# Designing a minibinder for a Sinorhizobium DUF3467 protein

The surface covered by this binder spanned several strands and the C-terminal helical region of its target, a DUF3467 domain-containing protein from Sinorhizobium. All structures and binding changes described here came from computation, with no measurement to confirm them.

Target sequence: MPSVGKLGTPEEPVFIFDEGAPALYVDLITELEVDENDIVRISFGAMSKNGDGQIKAMIAVRIRMPKNMAWQFCRDLRGLEE

Starting binder, 69 residues: MRKKINFERLEGLSKSERQLFQMIYLSYLLSAILSGELDEDELTEEEQDEILDEIEDRAWDHFEEIINS

In silico complex, binder last:
């Protein structure tokens, strides 16, 4: 199976494969917590408005990551805001 | 657990603007949680709400600087 890209160095590459991961639209954070095992729980959703004018959010994805990856994620997000 | 953010303001934004705000907000909120500034075990619900309000205000200020630059 051919990879869709790679990371790392020429000496120690990490190949990326895609076996049908869905692309999801999200525009809202619906959960963000750190549990007792230092696992960060993030959920994302999409905002919509129903016929009576009430705003609702539909959860699209739930992600769990170790705390150290969550810090890296935070740093990467900050880098994009410039 | 989580204080309600200003959904009316978000609804008034374009999709790309909502995503930009959420990225900014996530970066501040995540930093506060990971650093221990926002700790559900050490803070009352009122204290948590105050910190969440400050985080949201900071995120809106940052967002406005970007779109108005």
């Amino acid at each position: 199976m051919p990879s869709v890209g790679k990371l790392g160095t020429p000496e120690e590459p990490v190949f990326i494969f895609d076996e049908g991961a869905p692309a999801l639209y999200v525009d809202l954070i619906t959960e963000l917590e750190v549990d007792e095992n230092d696992i960060v729980r993030i959920s994302f959703g999409a905002m919509s408005k129903n016929g009576d004018g009430q705003i609702k959010a539909m959860i699209a994805v739930r992600i769990r990551m170790p705390k150290n990856m969550a810090w890296q994620f935070c740093r990467d997000l900050r880098g994009l805001e410039e | 657990m989580r204080k309600k953010i200003n959904f009316e303001r978000l609804e008034g934004l374009s999709k790309s603007e909502r995503q930009l705000f959420q990225m900014i907000y996530l970066s501040y909120l995540l930093s506060a949680i990971l650093s221990g500034e926002l700790d559900e075990d050490e803070l009352t619900e009122e204290e948590q709400d105050e910190i969440l309000d400050e985080i949201e205000d900071r995120a809106w200020d940052h967002f406005e600087e970007i779109i108005n630059s």

The starting binder, which the model could not place reliably on the target, served as the first working design.

## 1. I33V and L34F

With I33V and L34F in the binder's second helix, predicted affinity decreased. Neither this design nor the start had a dependable placement, so contacts could not explain the drop. Both swaps were discarded.

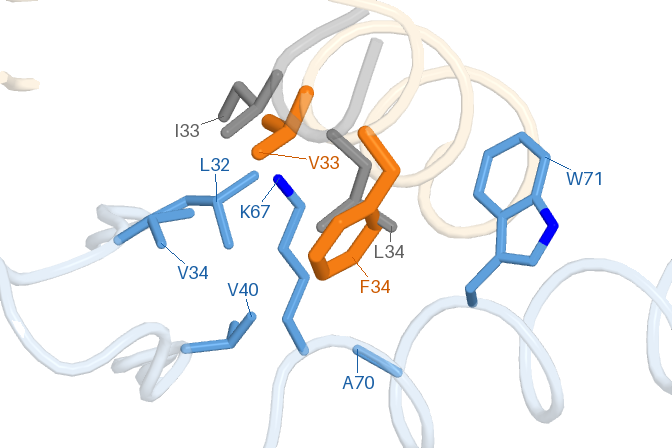
L34F and I33V near target L32, V34 and W71, with old side chains gray, new ones orange and target residues blue. In every panel, a dashed line is a polar contact in that particular model; a bond that most other predictions lack is treated as absent in the text.

## 2. K3L and I33V

Pairing K3L with I33V made predicted binding stronger. The binder now had a defined position, with L3, in a loop, against target I29, T30 and E31, and V33 against target L32. Leucine probably suited this partly nonpolar stretch better than lysine, although valine may also have contributed. This became the working design.

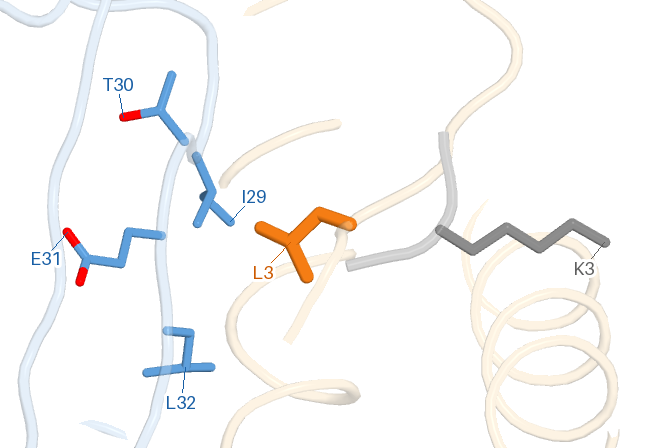
K3L beside target I29, T30, E31 and L32.

## 3. Q22N, M23L and S27E

Together, Q22N, M23L and S27E were predicted to diminish binding. The shorter N22 lost glutamine's hydrogen bond to the backbone of target I29, and L23 touched target E81 instead of L80. E27 formed a salt bridge with target R78, but replaced a hydrogen bond to target E81 with a probably repulsive pairing of acids. None was kept.

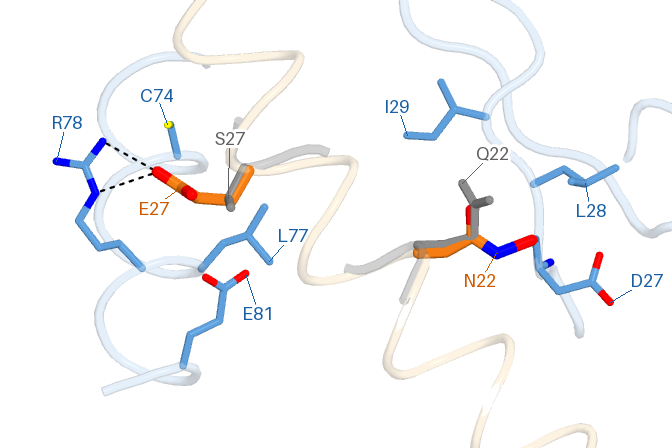
S27E and Q22N with target D27, I29, R78 and E81.

## 4. L3K and Q19E

After L3K and Q19E, predicted affinity fell sharply, and both were dropped. The binder's placement became uncertain again. Restoring lysine presumably undid the packing of L3 on target I29, T30 and E31, but Q19 had also touched target Y25 and hydrogen-bonded to the backbone of target V26.

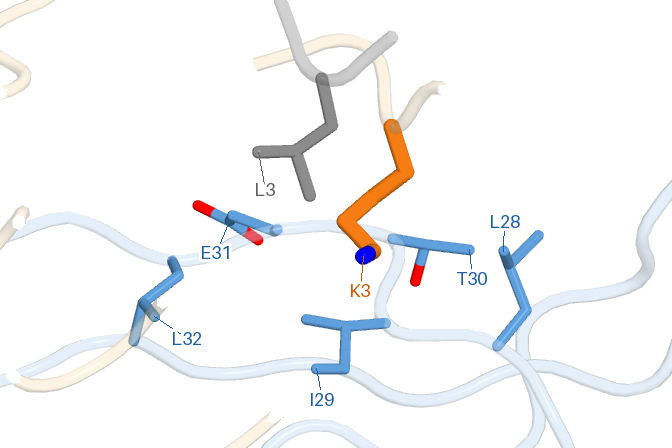
L3K alongside target residues L28 through L32.

## 5. S27R and S31E

The swaps S27R and S31E were predicted to boost binding. R27 turned serine's hydrogen bond with target E81 into a salt bridge. Where S31 had only grazed the surface, binder E31 lay against target C74 and paired with target R78. Matching both charges apparently outweighed placing R27 near the positive R78, and both swaps entered the working design.

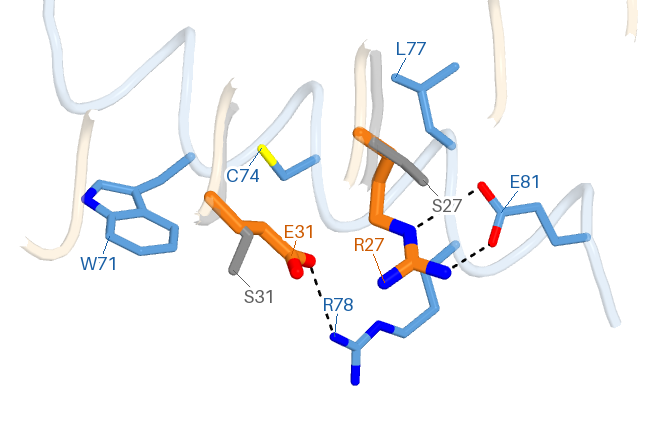
S27R and S31E facing target C74, L77, R78 and E81.

## 6. L10A and L34A

The design carrying L10A and L34A was much less likely to bind, by the model, and was set aside. No reliable complex emerged. L34 had covered target K67, A70 and W71, while L10 only brushed target L28 and M47, making lost nonpolar bulk at position 34 the likelier cause.

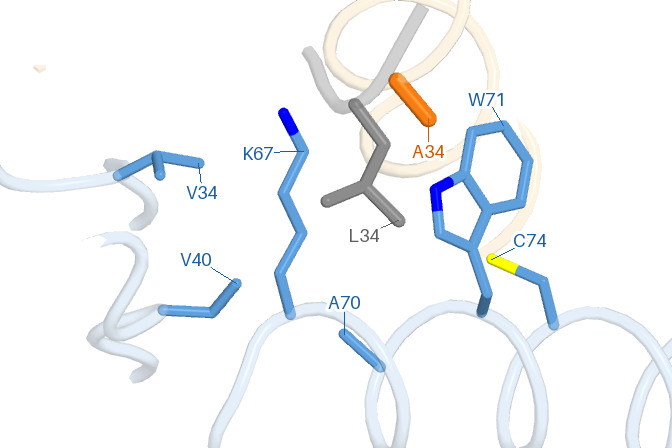
L34A, overlaid on the earlier design's pose, near target K67, A70 and W71.

## 7. F7R, K15Y and E31D

Combining F7R, K15Y and E31D made predicted binding far weaker, so none was retained. F7 had rested on target L28, K15 on target Y25, and binder E31 had paired with target R78. Losing an aromatic ring or shortening the acid could have hurt, but the new structure was too uncertain to tell.

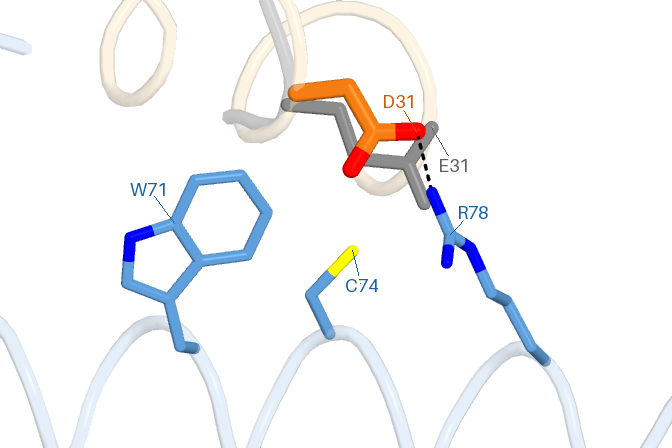
E31D with target W71, C74 and R78.

## 8. E11R and R27K

With E11R and R27K, predicted affinity decreased greatly, and the working design stayed unchanged. The variant had no clear placement. E11R reversed a charge that had paired with target K49. Lysine kept position 27 positive, but may not have reproduced arginine's geometry toward target E81.

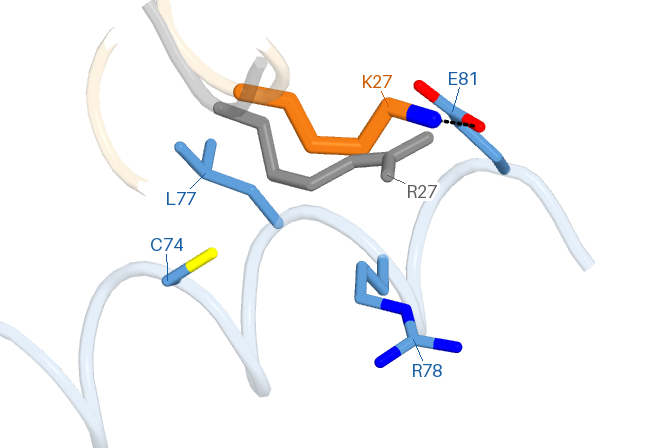
R27K among target C74, L77, R78 and E81.

## 9. Q22A, L26I and Y28I

After Q22A, L26I and Y28I, predicted affinity rose. I26 kept target I29 and F44 as neighbors but traded target F73 and L77 for D27 and L28, suggesting that its shape suited the strands. A22 gave up the backbone hydrogen bond to target I29, which thus seemed dispensable. Binder position 28 had no lasting contact either way, while binder L29 gained one with target I29. All three swaps were carried forward.

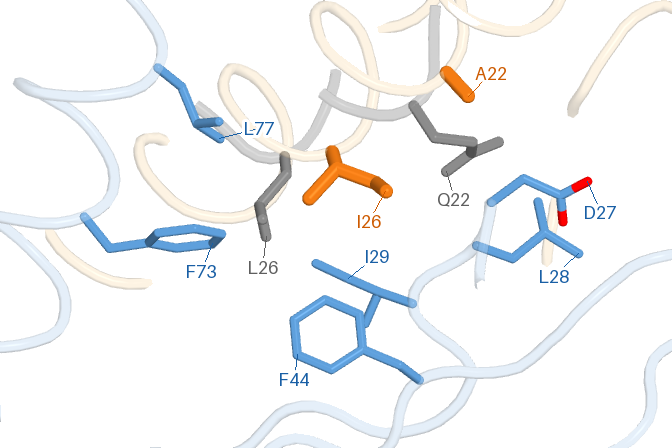
L26I and Q22A with target D27, L28, I29, F44, F73 and L77.

## 10. L3I and L34E

L3I and L34E were predicted to diminish binding severely, and neither was adopted. The binder shifted, with I3 lying on target I29, T30 and E31. E34 kept target W71 but lost leucine's contacts with target K67 and A70, suggesting that a charged group fitted this patch poorly.

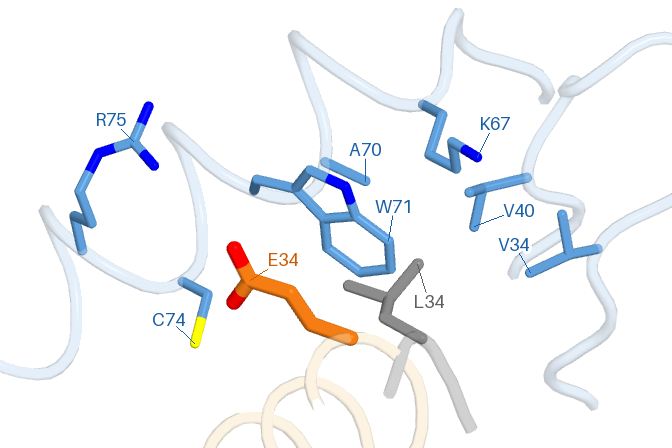
L34E near target V34, V40, K67, A70 and W71.

## 11. L30Y and E31T

With L30Y and E31T, the binder was far less likely to bind, by the model, and both were rejected. Its position could no longer be resolved. L30 had nestled among target L32, F73 and C74, where tyrosine may have been too large, and threonine could not preserve the salt bridge to target R78.

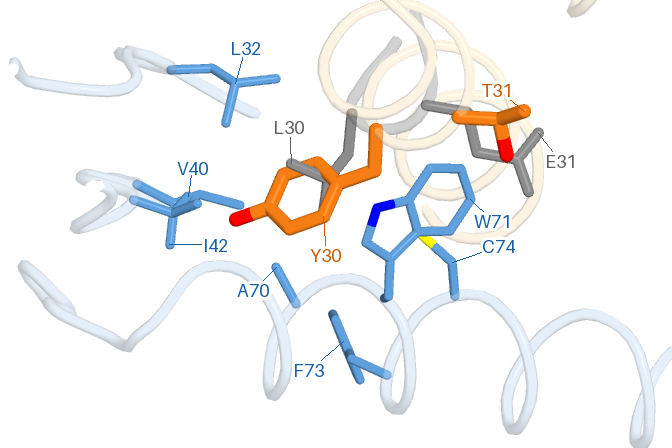
L30Y and E31T beside target L32, W71, F73 and C74.

## 12. E31S and E40G

Following E31S and E40G, predicted affinity fell. S31 lost the salt bridge to target R78 and only skimmed target W71 and C74. Binder position 40 had no persistent contact before or after, which pointed to the missing bridge, though glycine might also have loosened its loop. The working design stood.

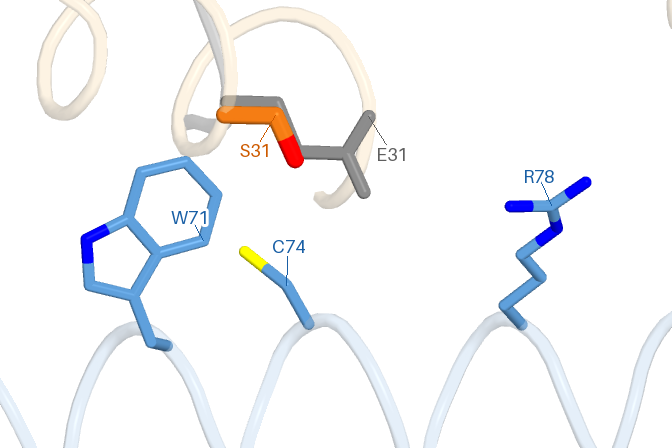
E31S opposite target W71, C74 and R78.

## 13. M1S, D41K and H62R

With M1S, D41K and H62R, predicted affinity increased. In the third helix, R62 replaced histidine's hydrogen bond to target E81 with a salt bridge. S1 gave up methionine's contact with target L32, and binder position 41 remained without a steady partner. The new charge pair was the most plausible cause, although it was not tested alone. All three joined the working design.

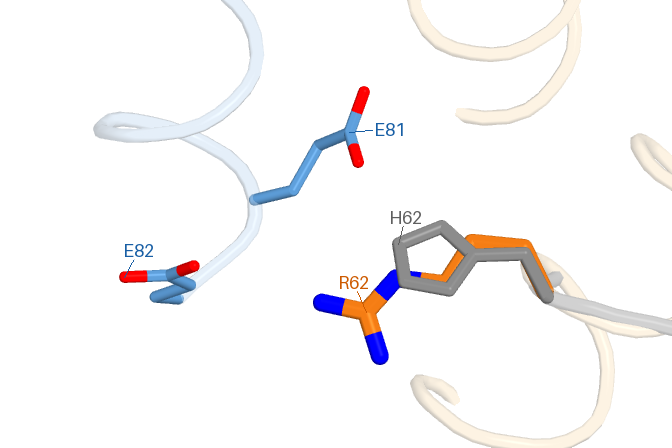
H62R next to target E81 and E82.

## 14. S16K, M23I and S35T

S16K, M23I and S35T left predicted binding weaker and were not kept. I23 still touched target L77 and L80 but no longer reached target E81, perhaps because it lacked methionine's length and flexibility. T35 met target W71 as serine had, while binder E31 lost that contact. Position 16 stayed out of steady contact.

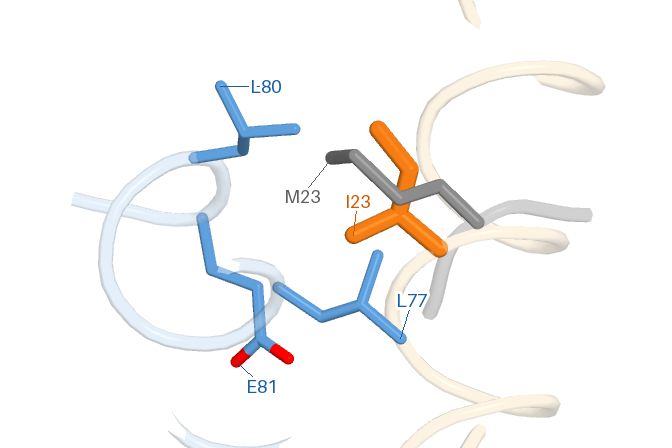
M23I with target L77, L80 and E81.

## 15. L29F and L30E

After L29F and L30E, predicted affinity fell steeply, and both were discarded. The model found no convincing arrangement for the complex. Burying an acid where L30 had met target L32, F73 and C74 was probably costly, and F29 may have crowded target I29.

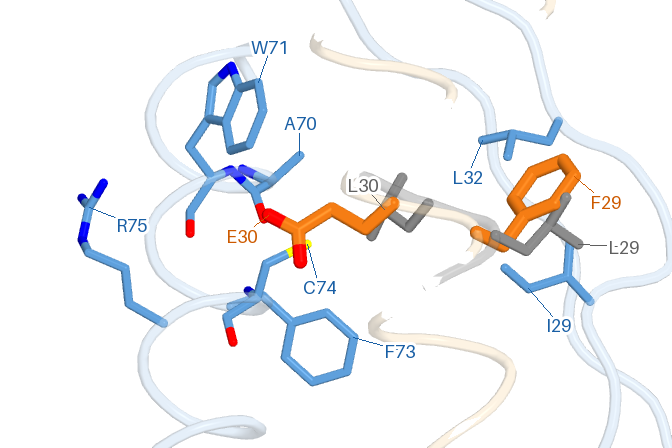
L30E and L29F, overlaid on the earlier design's pose, near target I29, L32, F73 and C74.

## 16. F7I and R27D

The pair F7I and R27D made predicted binding much weaker and was dropped. The binder's location became unclear. Aspartate removed arginine's reach along the target helix and presumably repelled its former partner, target E81. F7I also removed the ring that had by then settled on target M47 and I55.

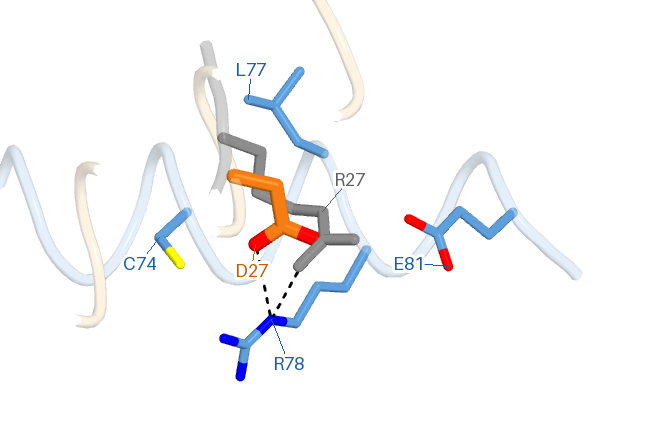
R27D facing target C74, L77, R78 and E81.

## 17. I5Q, R27H and E31P

With I5Q, R27H and E31P, predicted affinity decreased markedly. Q5 gained a hydrogen bond to the backbone of target I29, but H27 held target E81 by a hydrogen bond in place of a salt bridge. P31 lost the bridge to target R78 and may have strained the binder's helix. None was carried forward.

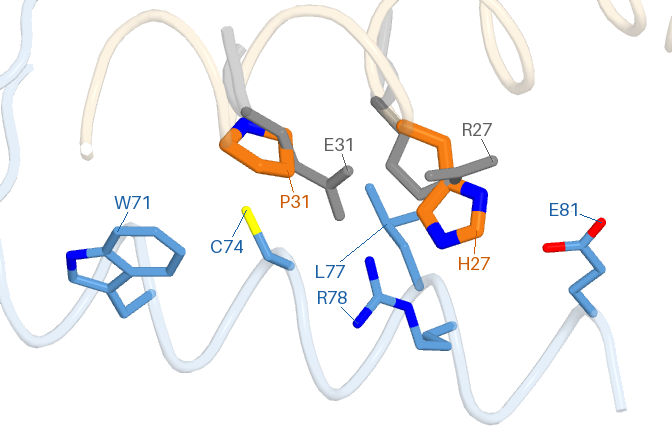
R27H and E31P with target W71, C74, R78 and E81.

## The final design and what the target wants

Design 13 was the best overall, with far stronger predicted binding than the start and a confidently modelled interface. It carried M1S, K3L, Q22A, L26I, S27R, Y28I, S31E, I33V, D41K and H62R.

Final sequence: SRLKINFERLEGLSKSERQLFAMIYIRILLEAVLSGELDEKELTEEEQDEILDEIEDRAWDRFEEIINS

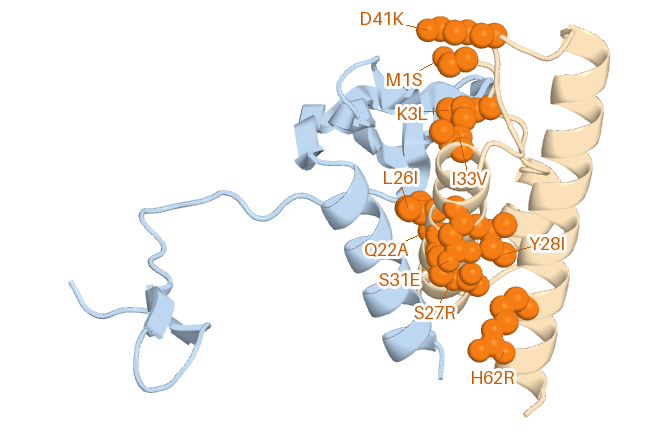
The whole final complex, with the target pale blue, the binder pale orange and side chains changed from the start as orange spheres.

The predictions favored a binder helix with an aliphatic face: I26 on target L28, I29 and F44, L29 on target I29, L30 among target L32, F73 and C74, V33 on target L32, and L34 against target A70 and W71. Flexible M23 covered target L77 and L80, while aromatic F7 in the first helix covered target M47 and I55.

Around that face, they favored long, complementary charged side chains: binder R27 and R62 for target E81, binder E31 for target R78, and binder E11 for target K49. Because swaps came in groups, each preference remained an inference. The predictions argued against acids at binder positions 27, 30 and 34, lysine at 3, tyrosine at 30, alanine at 34, and shorter side chains or proline at 31.